Substitutions in a minibinder against the PCI domain of COP9 signalosome subunit 1

The target is the PCI domain of COP9 signalosome complex subunit 1 from Emericella nidulans.

Target sequence: SYLEAANSFIATDPSLGDTFNEVLTSNDVAVYGGLCALASMDRNELQRRVLDNSSFRNFLELEPHIRRAISFFCNSKFRPCLEILEAYRADYLLDIHLQRHVQVLYNRIRTKSIQQYLIPFNRVSLESMAKIFVLGNPTSQSSQSDSKSAFVQELISLIQDGTLDARIDLEKHVLVSTQGDK

Starting binder: DDDDDDDDDEKEKKKLKKFLKFLKNFISLLKQLMKADESDDEDADEKIERIIDQMINAFRSFLAN

In silico complex, binder last:
Amino acid sequence: SYLEAANSFIATDPSLGDTFNEVLTSNDVAVYGGLCALASMDRNELQRRVLDNSSFRNFLELEPHIRRAISFFCNSKFRPCLEILEAYRADYLLDIHLQRHVQVLYNRIRTKSIQQYLIPFNRVSLESMAKIFVLGNPTSQSSQSDSKSAFVQELISLIQDGTLDARIDLEKHVLVSTQGDK
Amino acid sequence: DDDDDDDDDEKEKKKLKKFLKFLKNFISLLKQLMKADESDDEDADEKIERIIDQMINAFRSFLAN
């Protein structure tokens, strides 16, 4: 199986012993492979190529939270997907000093989730989006308000760089899709 | 049982070969990613982005089969 092949390869490749004495295992491949899939594939691709691919899906069970995150994404449960990833960030990305690549991957996954969420909508309230994409359980109003402002700024930045085909109506507090605009 | 196992055994060997080739490449990229993340180079962020793109391309190419 893929698991047996990966374990055999890792055991016989001495270059995999790094200066950090970091253990690169089949679990690491499952984590980073799953993150790469989430960062780059839409729901249909993830379903067909990852979840319906029983050999690779079984390999992902080495890291069940990754497989669960992918399943949530495919079912449009974007908040649970992002929450699982955030909860396990430090547990699976072994060296706290190497957090930049984690941030890049998580930002890509978050951006892809926003893109996928918006596909069926011509118009959506920023409040509805914030309920999905502003994570955490803040205990103060000012912390929550800052997080919602940061989210609106994030959306503006994504529109300005062309990632989202949309515009924001700040008076009505909505995002309006311009995808396929007539 | 056909000990010839012509199609199934041959296909399984090919799938494992492709997986191992992908694995070698992906692990090499993962090591490069971690090394770039350690770096104080001014272009470290761009290098991290490029390596992630390479990892994504390797993964998508593997799954395309």

Every structure here is a model of binder and target together, and every binding outcome is a prediction drawn from such models.

What happens when the binder takes K31R, M34K and F62W together? Predicted affinity is higher, and this variant becomes the parent sequence. In the first helix, R31 keeps the target's L24 but gives up L16 and a hydrogen bond to the S15 backbone, while K34 keeps L24 but leaves Y32 and L98. In the second helix, the larger ring of W62 adds the target's S55 to Y2 and F56. That extra surface may help, but no substitution can be credited alone.

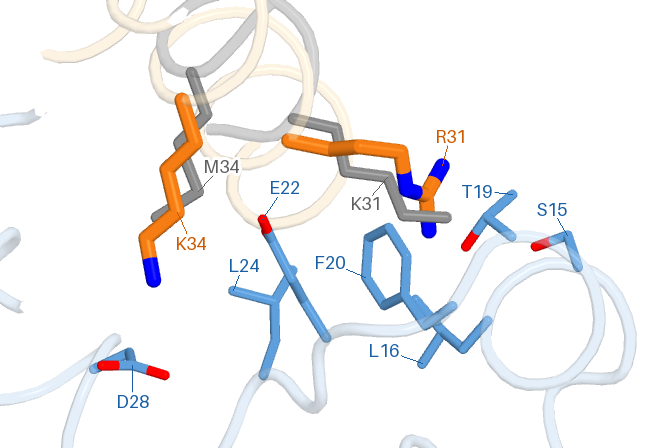
K31R and M34K near target S15, L16, L24 and D28, with old side chains gray, new ones orange and target residues blue. Dashes in these pictures mark polar contacts in a single prediction; a bond that most other predictions lack is treated as absent in the text.

How about K15A, L33I and E49D? The calculation strongly disfavors them and finds no reliable binding pose. In the parent, K15 only grazes the target's Y2, L33 rests on H101, and E49 touches V104 and forms a salt bridge with R108. A shorter aspartate may struggle to reach R108, and isoleucine may fit differently against H101, though the effects cannot be separated.

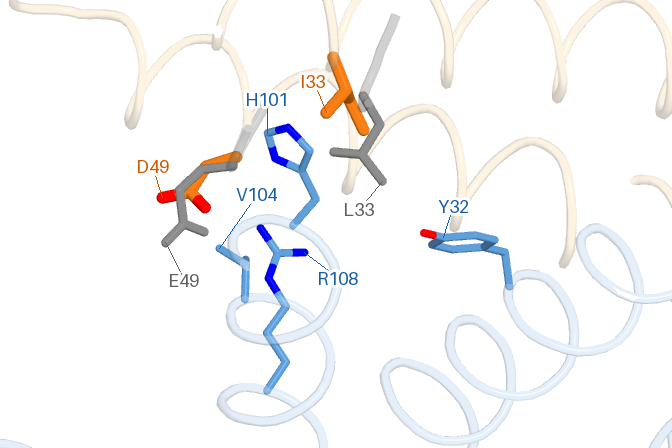
E49D and L33I with target Y32, H101, V104 and R108.

Does D1H, at the binder's N-terminus, matter? Predicted affinity is essentially unchanged, and the parent stays. Neither aspartate nor histidine makes a lasting contact with the target from this loop.

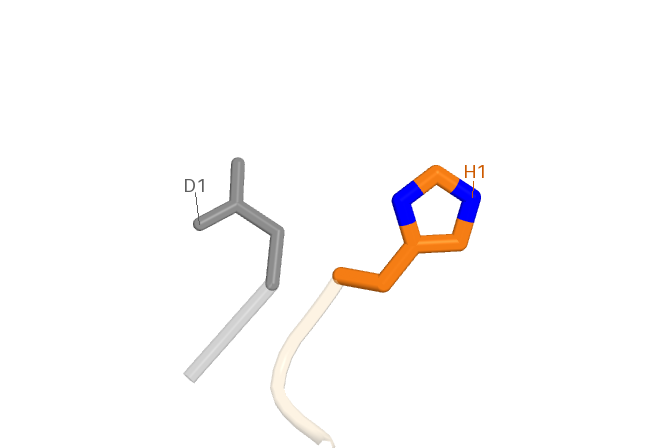
D1H, with the old binder laid onto the new pose and no target residue close enough to draw.

What does L16K do in the binder's first helix? It is predicted to impair binding severely and is dropped. Leucine lies against the ring of the target's Y2, which lysine hardly reaches. The binder's F59 gains target V50, but its L30 and K34 lose L24, and its D37 stops packing against R100. A charge in place of a hydrophobic contact seems to unsettle the whole helix.

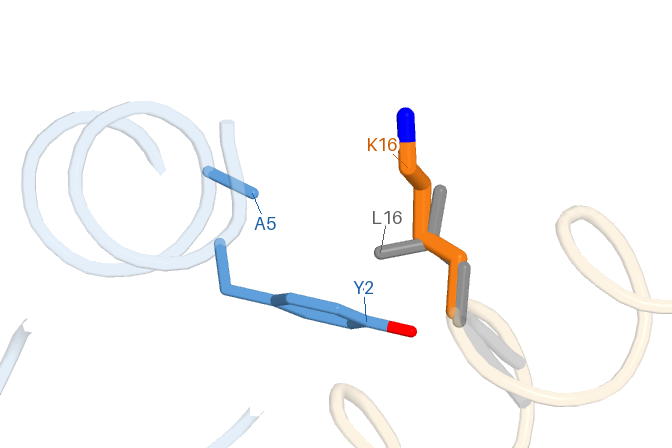
L16K beside target Y2 and A5.

And R31L, L33V and L63K? Predicted affinity is far lower, and the model cannot place the binder with confidence. The parent's R31, L33 and L63 lie against the target's L24, H101 and R49, respectively. Valine shortens the reach toward H101, and lysine brings a positive charge near R49; either could contribute.

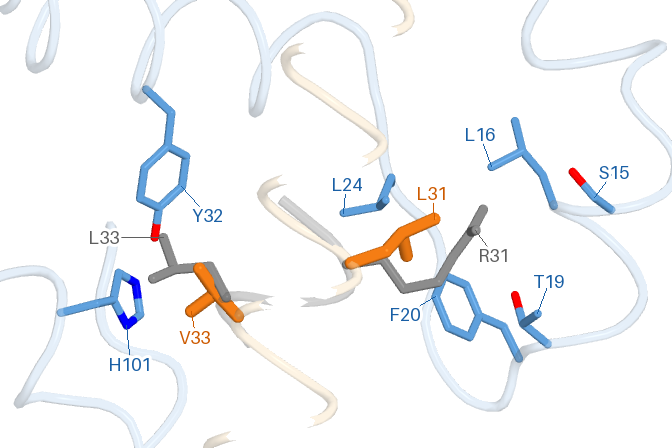
R31L and L33V laid onto the earlier pose, near target L16, L24, Y32 and H101.

What of K15F, R31M and E49W? These are predicted to destabilize the complex greatly, leaving no dependable pose, so the parent stands. All three trade a charge for a hydrophobic side chain, facing the target's Y2, L24 and R108 in turn. Tryptophan cannot form the salt bridge with R108, a plausible cost, though not an isolated one.

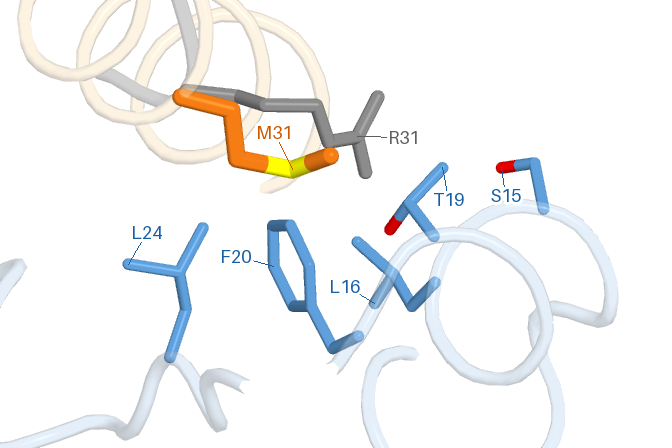
R31M laid onto the earlier pose, near target S15, L16 and L24.

How does L30I fare in the binder's first helix? It is favored by the calculation and joins the parent sequence. Leucine touches the target's L24, D28 and Y32, and isoleucine keeps only D28 and Y32. The binder's L33 gains Y32, while its L23 loses F9, K34 loses L24, and A36 loses a backbone hydrogen bond to R100. The gain belongs to this substitution, but the contacts do not readily explain it; perhaps the helix sits better around Y32.

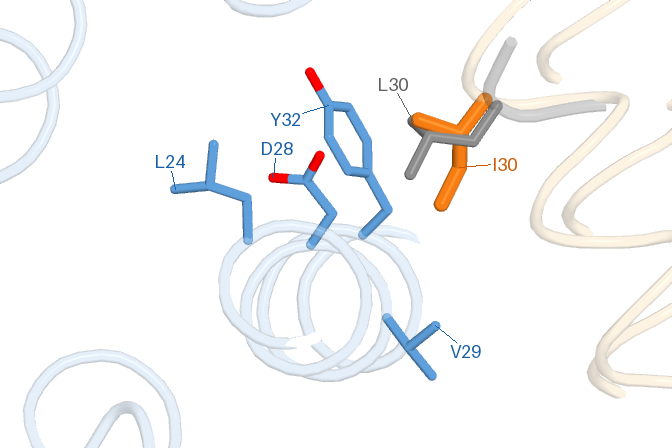
L30I among target L24, D28, V29 and Y32.

Now consider K15R, I56V and F59Y: what follows? Predicted affinity falls sharply, no trustworthy pose emerges, and none is kept. Binder K15 is peripheral, but I56 covers the target's C36 and S40, and binder F59 nestles among G33, A37, M41 and F56. Valine removes packing surface, and tyrosine would push a hydroxyl into a largely nonpolar site.

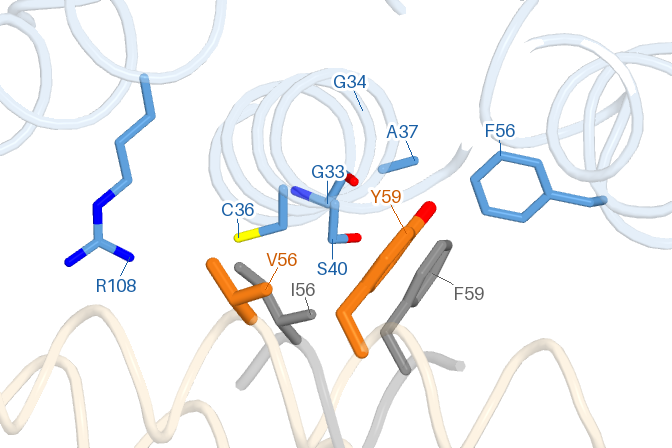
F59Y and I56V near target G33, C36, A37, S40 and F56.

What is the effect of D37Y, I48V and R60L? The variant is heavily disfavored, with no credible placement on the target. The parent's D37 hydrogen-bonds to the target's R100 and H101 and pairs with the charge of R100, while I48 touches H101 and V104. R60 bonds to the S40 backbone, leans on M41 and forms a salt bridge with E45. Leucine cannot make those polar bonds, and tyrosine may be too bulky at 37.

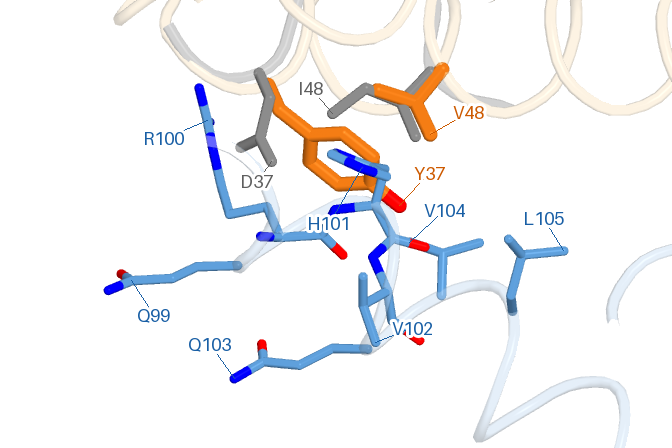
D37Y and I48V laid onto the earlier pose, near target R100, H101 and V104.

Where do D37G, E38R and L63K lead? They are predicted to impair binding badly, with the pose again unresolved, and the parent is retained. Glycine has no side chain to bond with the target's H101 and tends to weaken helices. Binder E38 has no stable contact to lose, while K63 once more sets a positive charge by the target's R49.

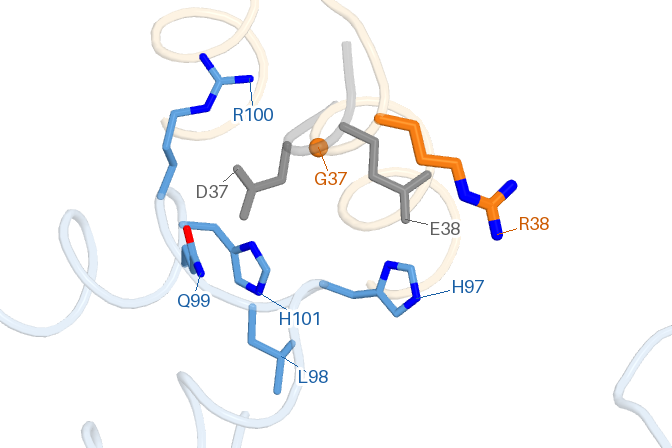
D37G and E38R laid onto the earlier pose, near target H97, R100 and H101.

What about F19M, D37S and L63V? They are predicted to stabilize the complex, and all three pass into the parent sequence. M19 keeps the target's Y2 but leaves A6 and F59, and the binder's L23 now picks up target F59. S37 gives up R100 yet still hydrogen-bonds to the side chain and backbone of H101, and V63 stays on R49. Binder K15 and E38 gain Y2 and H97, respectively. The salt bridge from 37 is thus dispensable here, and a small hydrogen-bonding residue may be enough, although credit cannot be divided.

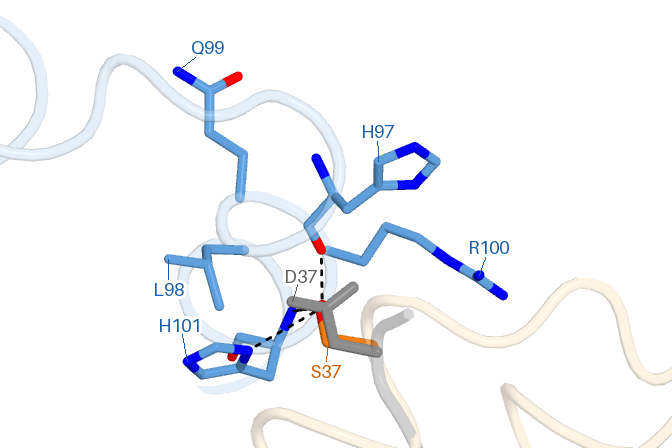
D37S beside target H97, R100 and H101.

How do E12Q, I56V and F59Y behave in this parent? Predicted affinity is much lower, with no convincing pose, and they are discarded. Binder E12 merely brushes the target's Y2, whereas I56 covers C36 and S40, and the site around binder F59 now includes V50. The same pair has accompanied a large loss with different peripheral partners, which casts suspicion on I56V, F59Y or both.

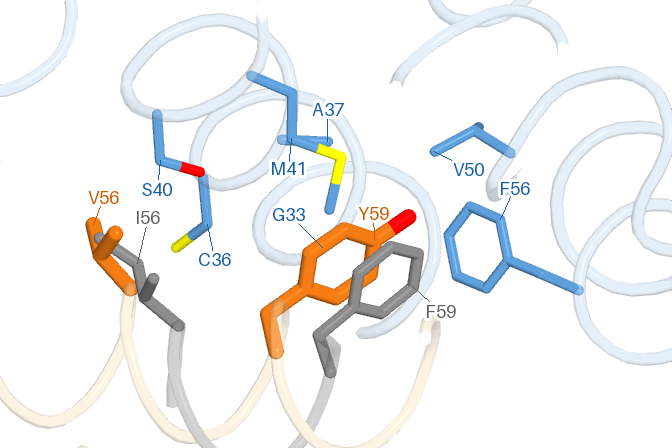
F59Y and I56V near target C36, A37, M41, V50 and F56.

What comes of R31Q, L33P and R60K? The calculation strongly disfavors the variant and cannot settle on a pose. In this parent, R31 bonds to the target's L16 backbone and pairs with D18, a salt bridge that glutamine cannot form. Proline probably disrupts the helix where L33 meets Y32 and H101, and lysine may not bridge S40 and E45 as R60 does.

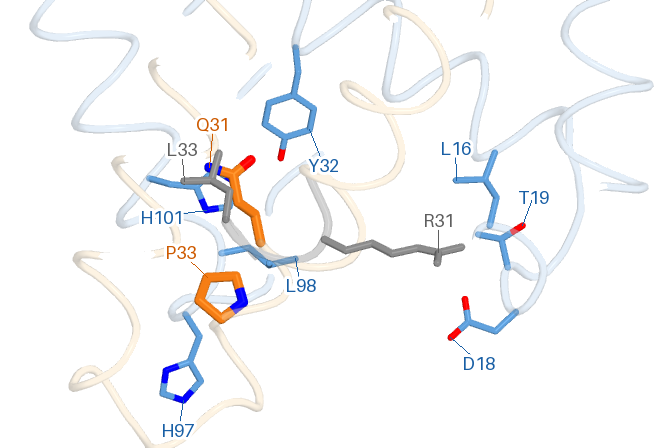
R31Q and L33P laid onto the earlier pose, near target L16, D18, Y32 and H101.

What does L16M do to the binder? Predicted binding holds about level, so leucine remains. Both side chains lie against the target's Y2 and A5. Set beside L16K, this suggests that hydrophobic character matters more here than exact shape.

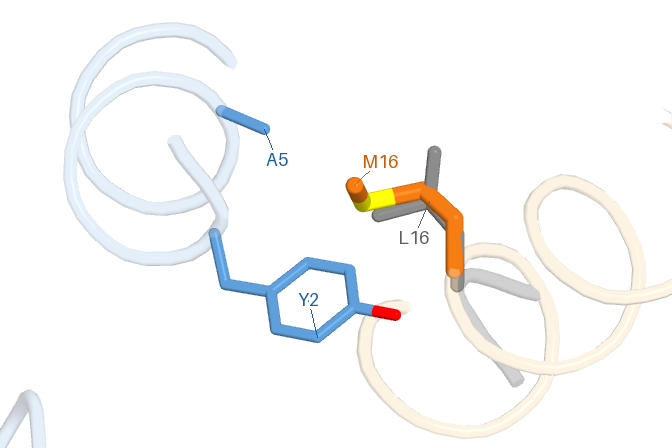
L16M beside target Y2 and A5.

And K11E, L20K and W62Y? The calculation shows no clear preference, and the parent is kept. Position 11 stays clear of the target, and K20 touches its F9 as leucine does, presumably through the aliphatic stem. Y62 loses the target's F56 but retains S55 and adds a hydrogen bond to its backbone. Small shifts along the first helix accompany these changes, and gains and losses may cancel.

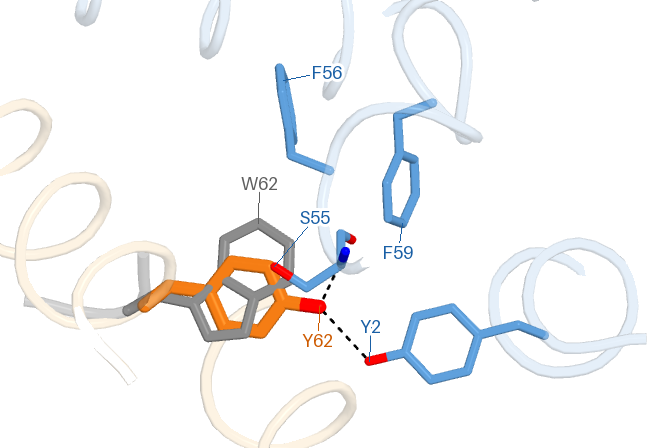
W62Y near target Y2, S55, F56 and F59.

The best design overall carries F19M, L30I, K31R, M34K, D37S, F62W and L63V. Its predicted affinity is far higher than that of the starting binder, and its interface is modeled with confidence.

Final binder: DDDDDDDDDEKEKKKLKKMLKFLKNFISLIRQLKKASESDDEDADEKIERIIDQMINAFRSWVAN

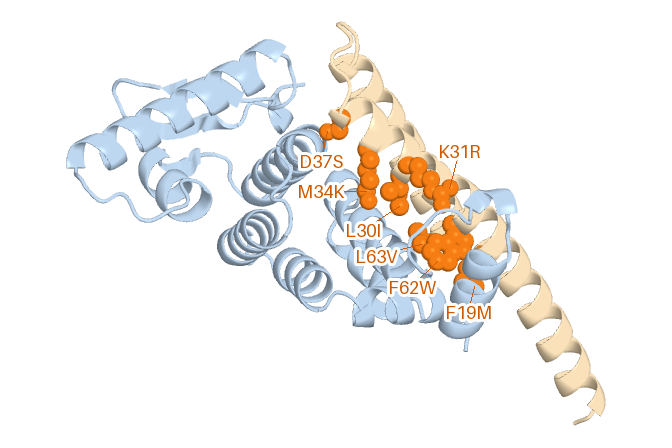
The final complex, with the target pale blue, the binder pale orange and side chains that differ from the start as orange spheres.

What, then, does this target want? The predictions favor two helices with a hydrophobic face. On the binder's first helix, that means leucine or methionine at 16 against the target's Y2 and A5, isoleucine at 30 and leucine at 33 around Y32, and nonpolar residues at 19, 23, 26 and 27. On the second, it means isoleucines at 48, 52 and 56, methionine at 55, phenylalanine at 59, an aromatic ring at 62 and an aliphatic residue at 63.

Around that face, the favored model pairs binder R31 with target D18, K34 with D28, D45 with R100, E49 and D53 with R108, and R60 with E45, while S37 hydrogen-bonds to H101. Binder positions 1, 11 and 20 appear tolerant.

The clearest thing to avoid is lysine at 16. On evidence from combined substitutions only, the predictions also argue against I56V with F59Y, lysine at 63, tyrosine or glycine at 37, and replacing R31, L33, E49 or R60.